# Designing a minibinder against a Micrococcales response regulator

The target is a response regulator transcription factor from Micrococcales, possibly just one domain of it.

Target sequence: MARSRFRWAQALLGAGDRNAAEIEAAQALEEAEAMGAAPLAEAVRALGRRGRLDLPGVRRSTTAVLTEREEEVLLLVAQGLTNRQIGERLFISGKTVSVHVSNVLAKLGASGRAEAVSLAHQRGLLEV

Starting binder, 63 residues: SEEELKKELRPYLREVIKKYDFSNYDSVNSFIYKLMKKFGIKPEGEQFFDKIFYEVLEELDQE

This is the structural model for those sequences.
């Protein structure tokens, strides 16, 4: 079931049908996790990263460095500001900040704000 | 070419703002890469595209 869905999601993505691929991959991931099939679950997550699919726990795969704007947002995140406070500083909506934060997290490979700050310190992205 | 991309991207993003749940950042990432593919932006152009994307998004906030 889960392995067959995974193969089908791969085929759909290769055919350019991302919506169908996303549906099948999400189901395959749920089934793999429910069965405790960790190698299969990771394979499905990797497919989601390569295909830019919306799957639970999947982060955008990126080789790019942060833009100047993303560095600016990351610095404010590291200071502990909420999205609302960041938006007030940058004169943009909290919704727009949410998009920036999402991209920053994805580029760092972080699962959340705390991990993003930790990774940024490790990589020297936060200067005093 | 930057202004040309903004001109094409702006109306598309205006519709996205209405439809997307930005609280799900994997969904945002998927959308960004779909746009890059649509406009022929190769992976090495991601930083350039992100800059333009943010600029248009922030401009729409001011509307």
């Amino acid at each position: 079931m889960a392995r067959s869905r995974f193969r089908w999601a791969q085929a759909l993505l290769g055919a350019g049908d991302r919506n169908a691929a996303e549906i099948e991959a999400a189901q395959a991931l749920e089934e793999a996790e429910a069965m405790g099939a960790a190698p299969l679950a990771e394979a499905v997550r990797a497919l989601g990263r390569r295909g830019r699919l919306d799957l639970p726990g999947v982060r955008r795969s990126t080789t790019a460095v942060l833009t100047e704007r993303e560095e600016e947002v990351l610095l404010l995140v590291a200071q502990g500001l909420t999205n609302r406070q960041i938006g007030e500083r940058l004169f943009i909506s909290g919704k727009t900040v949410s998009v920036h934060v999402s991209n920053v997290l994805a580029k760092l490979g972080a699962s959340g704000r705390a991990e993003a700050v930790s990774l940024a310190h490790q990589r020297g992205l936060l200067e005093v | 070419s930057e202004e040309e991309l903004k001109k094409e991207l702006r109306p598309y993003l205006r519709e996205v703002i209405k439809k997307y749940d930005f609280s799900n950042y994997d969904s945002v990432n998927s959308f960004i890469y779909k746009l890059m593919k649509k406009f022929g932006i190769k992976p090495e152009g991601e930083q350039f595209f992100d800059k333009i994307f943010y600029e248009v998004l922030e401009e729409l906030d001011q509307e």

The site is mostly helical. It spans target residues between K95 and K107, together with A38, P39, E42, R69, E70 and the loops at V65–T67 and F91–S93.

Nothing here is measured: all structures and outcomes are computed predictions. Each step mutates the parent sequence, meaning the best design so far, and is compared with it. The starting binder has no reliable placement on the target.

## 1. What does Y25->F do?

Removing this hydroxyl from helix 2 leaves the prediction about level. Neither version docks reliably, so there are no contacts to compare.

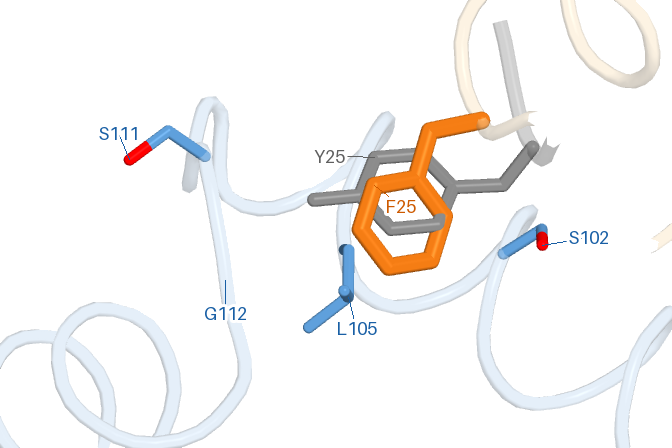
Y25->F, with the old side chain in gray, the new one in orange, and target S102, L105, S111 and G112 in blue. Only one of the repeated predictions is pictured each time, with dashes for its possible hydrogen bonds; only those that persist from model to model count as bonds in the text.

## 2. How do S30->G and D61->E fare together?

The pair comes out behind, with the binder's position still uncertain. Glycine may loosen helix 2, but its effect cannot be separated from that of the longer acid in helix 3.

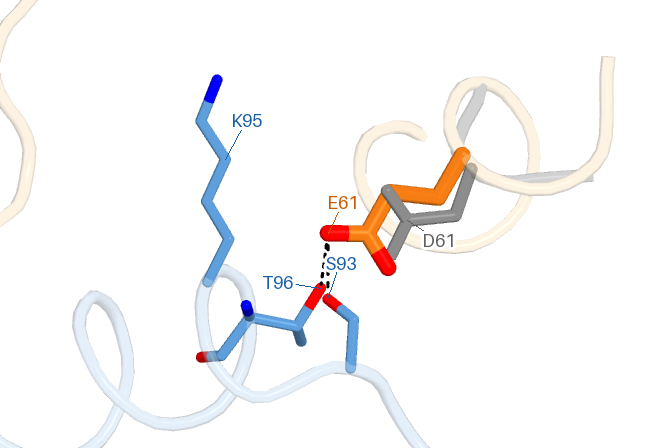
D61->E with target S93, K95 and T96.

## 3. What follows from F53->E?

This mutation falls behind in the prediction. No dependable contacts explain why, though replacing an aromatic ring with a charge could disturb packing around helix 3.

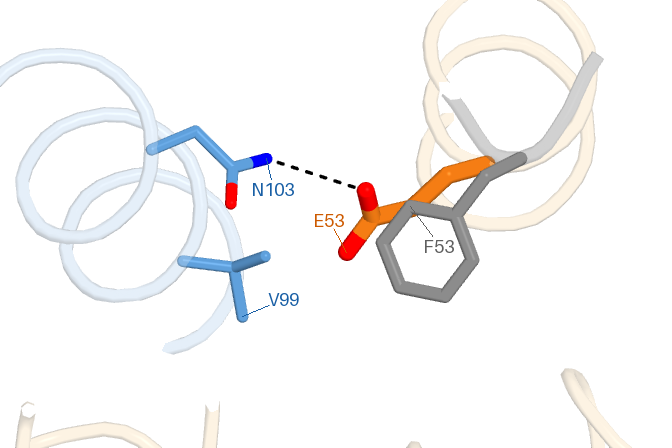
F53->E with target V99 and N103.

## 4. Does F22->K change the prediction?

Lysine in place of this loop phenylalanine comes out about even. Docking stays unresolved, and the parent sequence keeps F22.

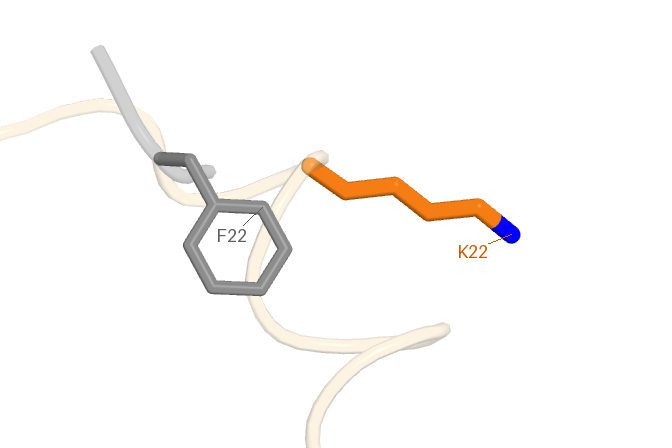
F22->K, with no target residue near enough to draw.

## 5. What happens with Y54->H?

Histidine comes out behind tyrosine. The smaller, more polar ring may fill this helix 3 position less well, but neither design offers a trustworthy interface to check.

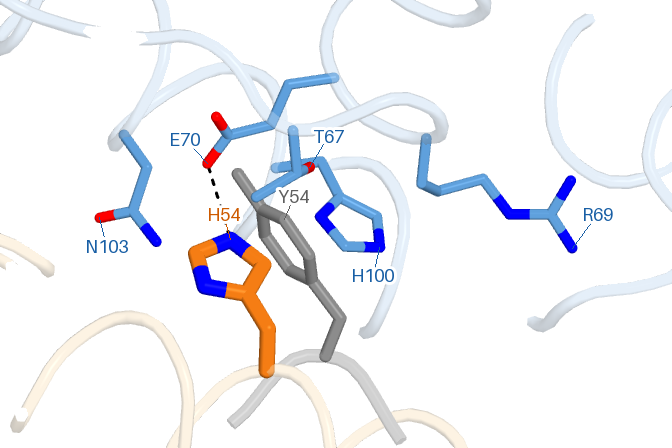
Y54->H with target R69, E70, H100 and N103.

## 6. How does Y25->N compare?

It finishes roughly level and is not kept. The binder now has a placement, with N25 in helix 2 grazing target S102 and L105, but that brings no clear advantage.

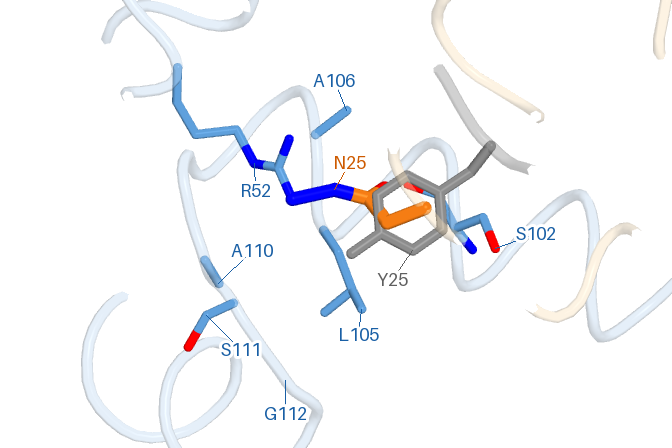
Y25->N with target S102, L105 and A106.

## 7. What comes of S27->Y with E58->P?

The prediction puts this pair behind, and docking is uncertain before and after. Proline could disrupt the backbone hydrogen bonds of helix 3, although the added bulk in helix 2 may also matter.

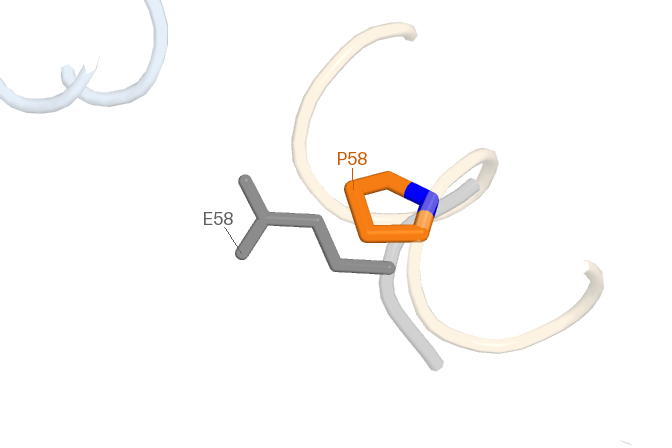
E58->P, with no target residue within drawing range.

## 8. What do Y54->L and L57->Y do together?

Swapping these helix 3 residues leaves the design behind. Composition is unchanged, which suggests that the location of each side chain matters, but no reliable contacts show how.

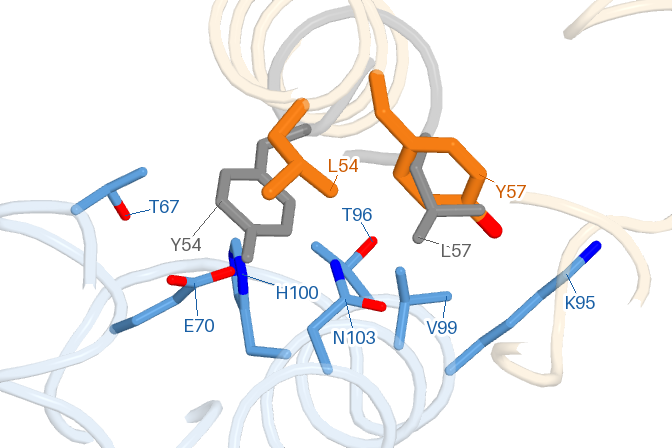
Y54->L and L57->Y with target E70, T96, V99, H100 and N103.

## 9. Where do F53->Q and L57->E leave the design?

It comes out behind, again without a settled placement. Both mutations make hydrophobic positions in helix 3 polar, plausibly removing a packing surface. The parent sequence is still the starting binder.

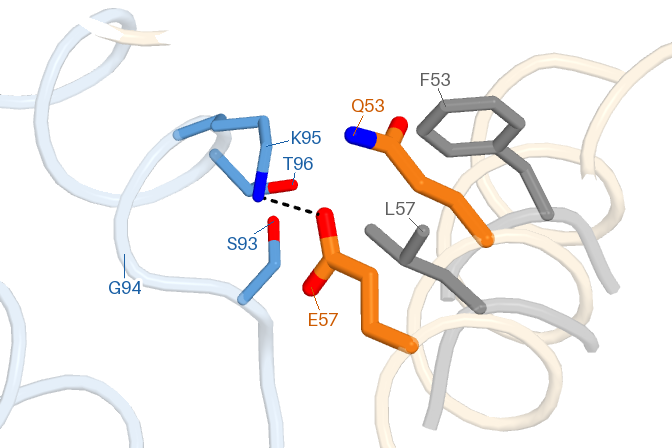
F53->Q and L57->E with target S93, G94, K95 and T96.

## 10. What happens with I32->K and Q47->N?

Together they come out ahead, and both enter the parent sequence. The binder now adopts a defined position. Its K32, in helix 2, hydrogen-bonds to target N103, which an isoleucine side chain cannot do. Its N47, in helix 3, rests against target T67 and hydrogen-bonds to K107.

These polar pairings may fix the binder's orientation, but neither mutation can be credited alone.

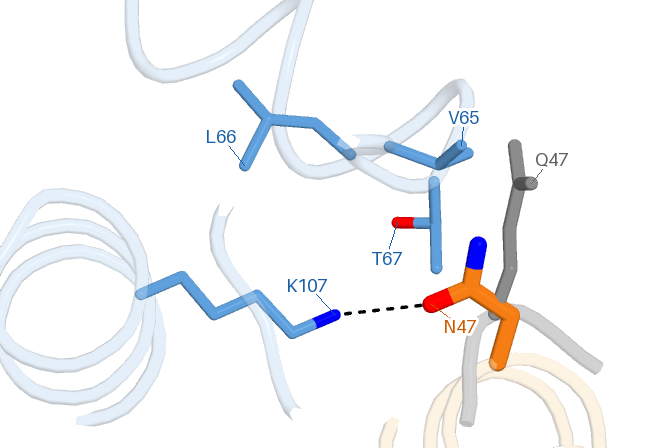
Q47->N with target V65, L66, T67 and K107.

## 11. How do S23->A and E46->P fare?

They land far behind in the prediction. In the parent sequence, the backbone of loop residue S23 hydrogen-bonds to target S102, and E46 in helix 3 lies against target K107. The variant no longer docks reliably.

Proline may distort the helix, or alanine may alter the loop's shape; this step cannot tell them apart.

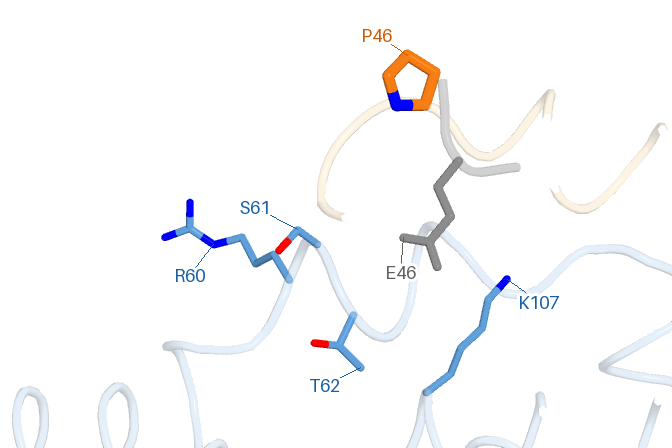
E46->P with target R60, S61, T62 and K107.

## 12. What does D50->L do?

Leucine comes out ahead and is carried forward. Binder D50, in helix 3, forms a salt bridge with target K107 but also sits near the negative charge of target E70. L50 only brushes target T67, E70, N103 and K107.

With so little new packing, the likely benefit is relief from charge repulsion, apparently worth more than the lost salt bridge.

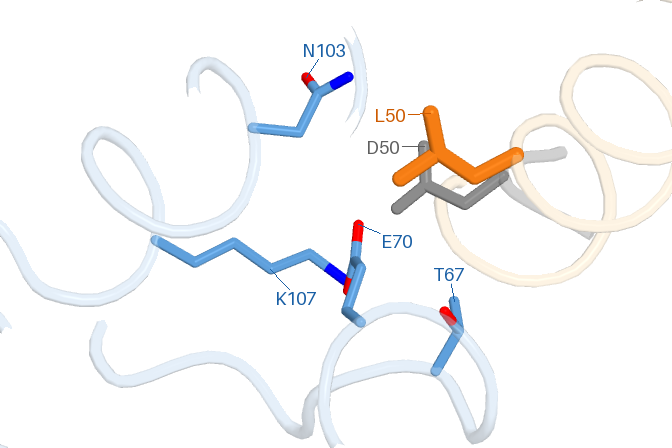
D50->L with target T67, E70, N103 and K107.

## 13. What follows from V16->T with Y25->F?

The pair moves ahead, and both mutations are kept. Binder position 16, in helix 1, makes no lasting target contact either way. In helix 2, F25 lies against target S102 and A106, just as Y25 does. The binder shifts, however, bringing its V28 against target S102.

The gain may come from this reseating. Y25->F alone is neutral in step 1, but that is a different parent sequence, so the credit remains unassigned.

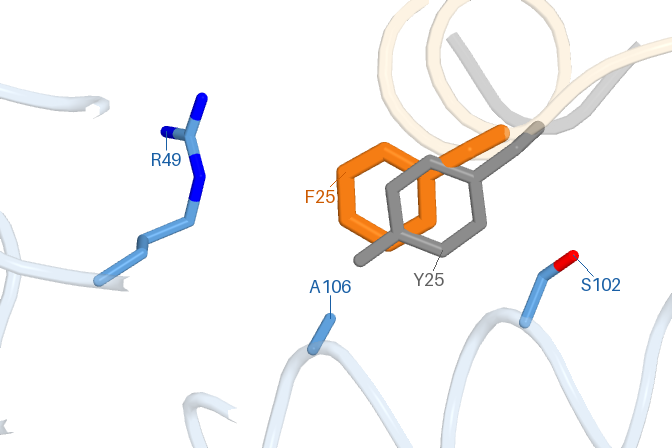
Y25->F with target R49, S102 and A106.

## 14. How does L9->I compare?

The prediction is essentially unchanged, and L9 stays. Neither isomer at this helix 1 position steadily touches the target. Binder F25 loses contact with target A106, at no evident cost.

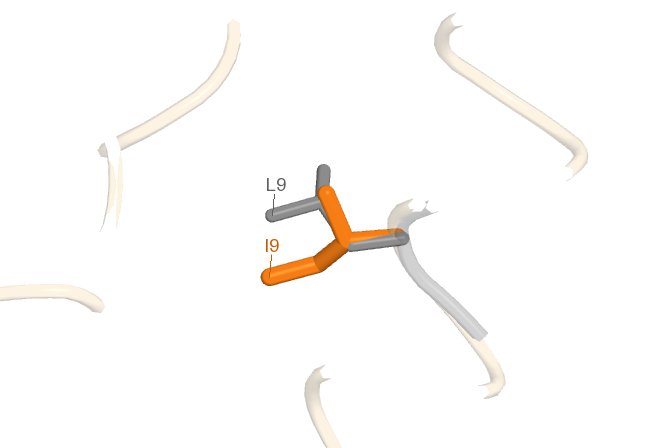
L9->I, with no target residue close enough to show.

## 15. What comes of L57->N?

This mutation puts the design far behind. Binder L57, in helix 3, sits against target V99; with asparagine there, the binder has no dependable placement.

A polar amide is probably a poor partner for valine, and it may also weaken the helix. The paired mutations in steps 8 and 9 are consistent with a preference for leucine, but only this step isolates the position.

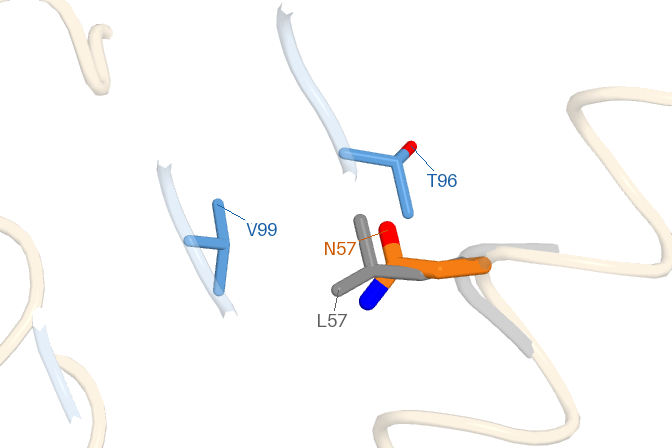
L57->N with target T96 and V99.

## 16. What happens with N29->M?

Methionine comes out ahead and is retained. Binder N29, in helix 2, has no persistent target contact, whereas M29 nestles against target E42, S102, N103 and A106. Elsewhere, the backbone of binder I17 gains a hydrogen bond to target K95, binder F22 meets that same lysine, and binder F25 reaches target L105.

The longer, flexible, nonpolar side chain seems to fill space that asparagine leaves open, perhaps seating its neighbors more closely too.

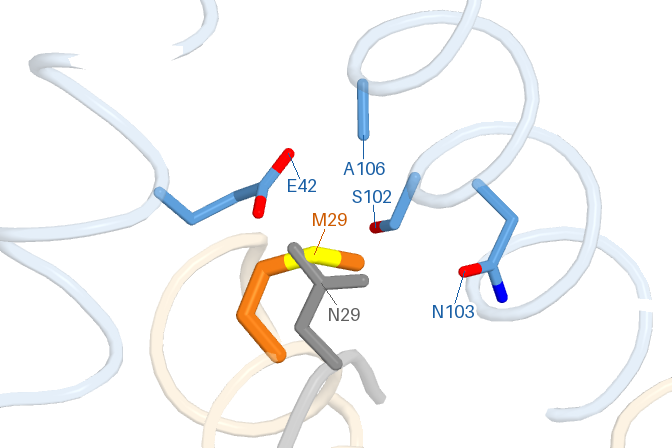
N29->M with target E42, S102, N103 and A106.

## What does this target want from a binder?

The best design, from step 16, comes out far ahead of the start and has a confidently predicted interface. It carries V16->T, Y25->F, N29->M, I32->K, Q47->N and D50->L.

Final binder: SEEELKKELRPYLRETIKKYDFSNFDSVMSFKYKLMKKFGIKPEGENFFLKIFYEVLEELDQE

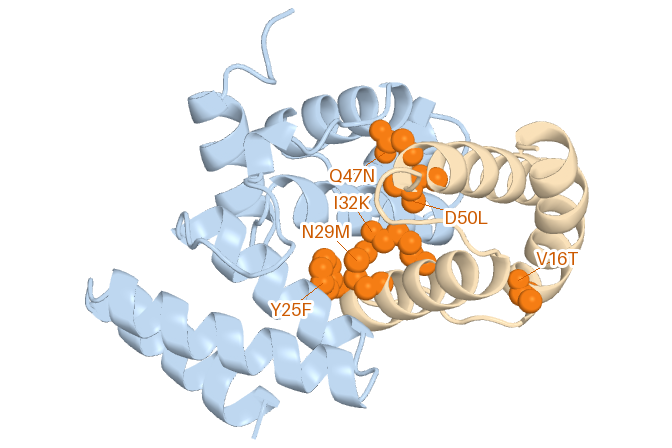
The final complex, with the target in pale blue, the binder in pale orange and the mutated side chains as orange spheres.

The predictions favor nonpolar side chains along the target's K95–K107 stretch. Binder F22, V28, F53 and L57 gather around target V99, while binder F25 and M29 cover target S102 and A106. Leucine at 57 and methionine at 29 have the clearest support from single mutations in this patch.

Around it, they favor matched polar groups: binder K32 with target N103, N47 with target K107, and Y54 with target E70 and N103. In the final model, binder E58 also forms a salt bridge with target R69, and binder D61 hydrogen-bonds to target S93 and T96, though neither position is tested alone.

At binder position 50, near target E70, the predictions prefer uncharged leucine to aspartate, even at the price of a salt bridge. They disfavor polar replacements at binder positions 53 and 57, histidine at 54 and, on the weaker evidence of paired mutations, proline in helix 3.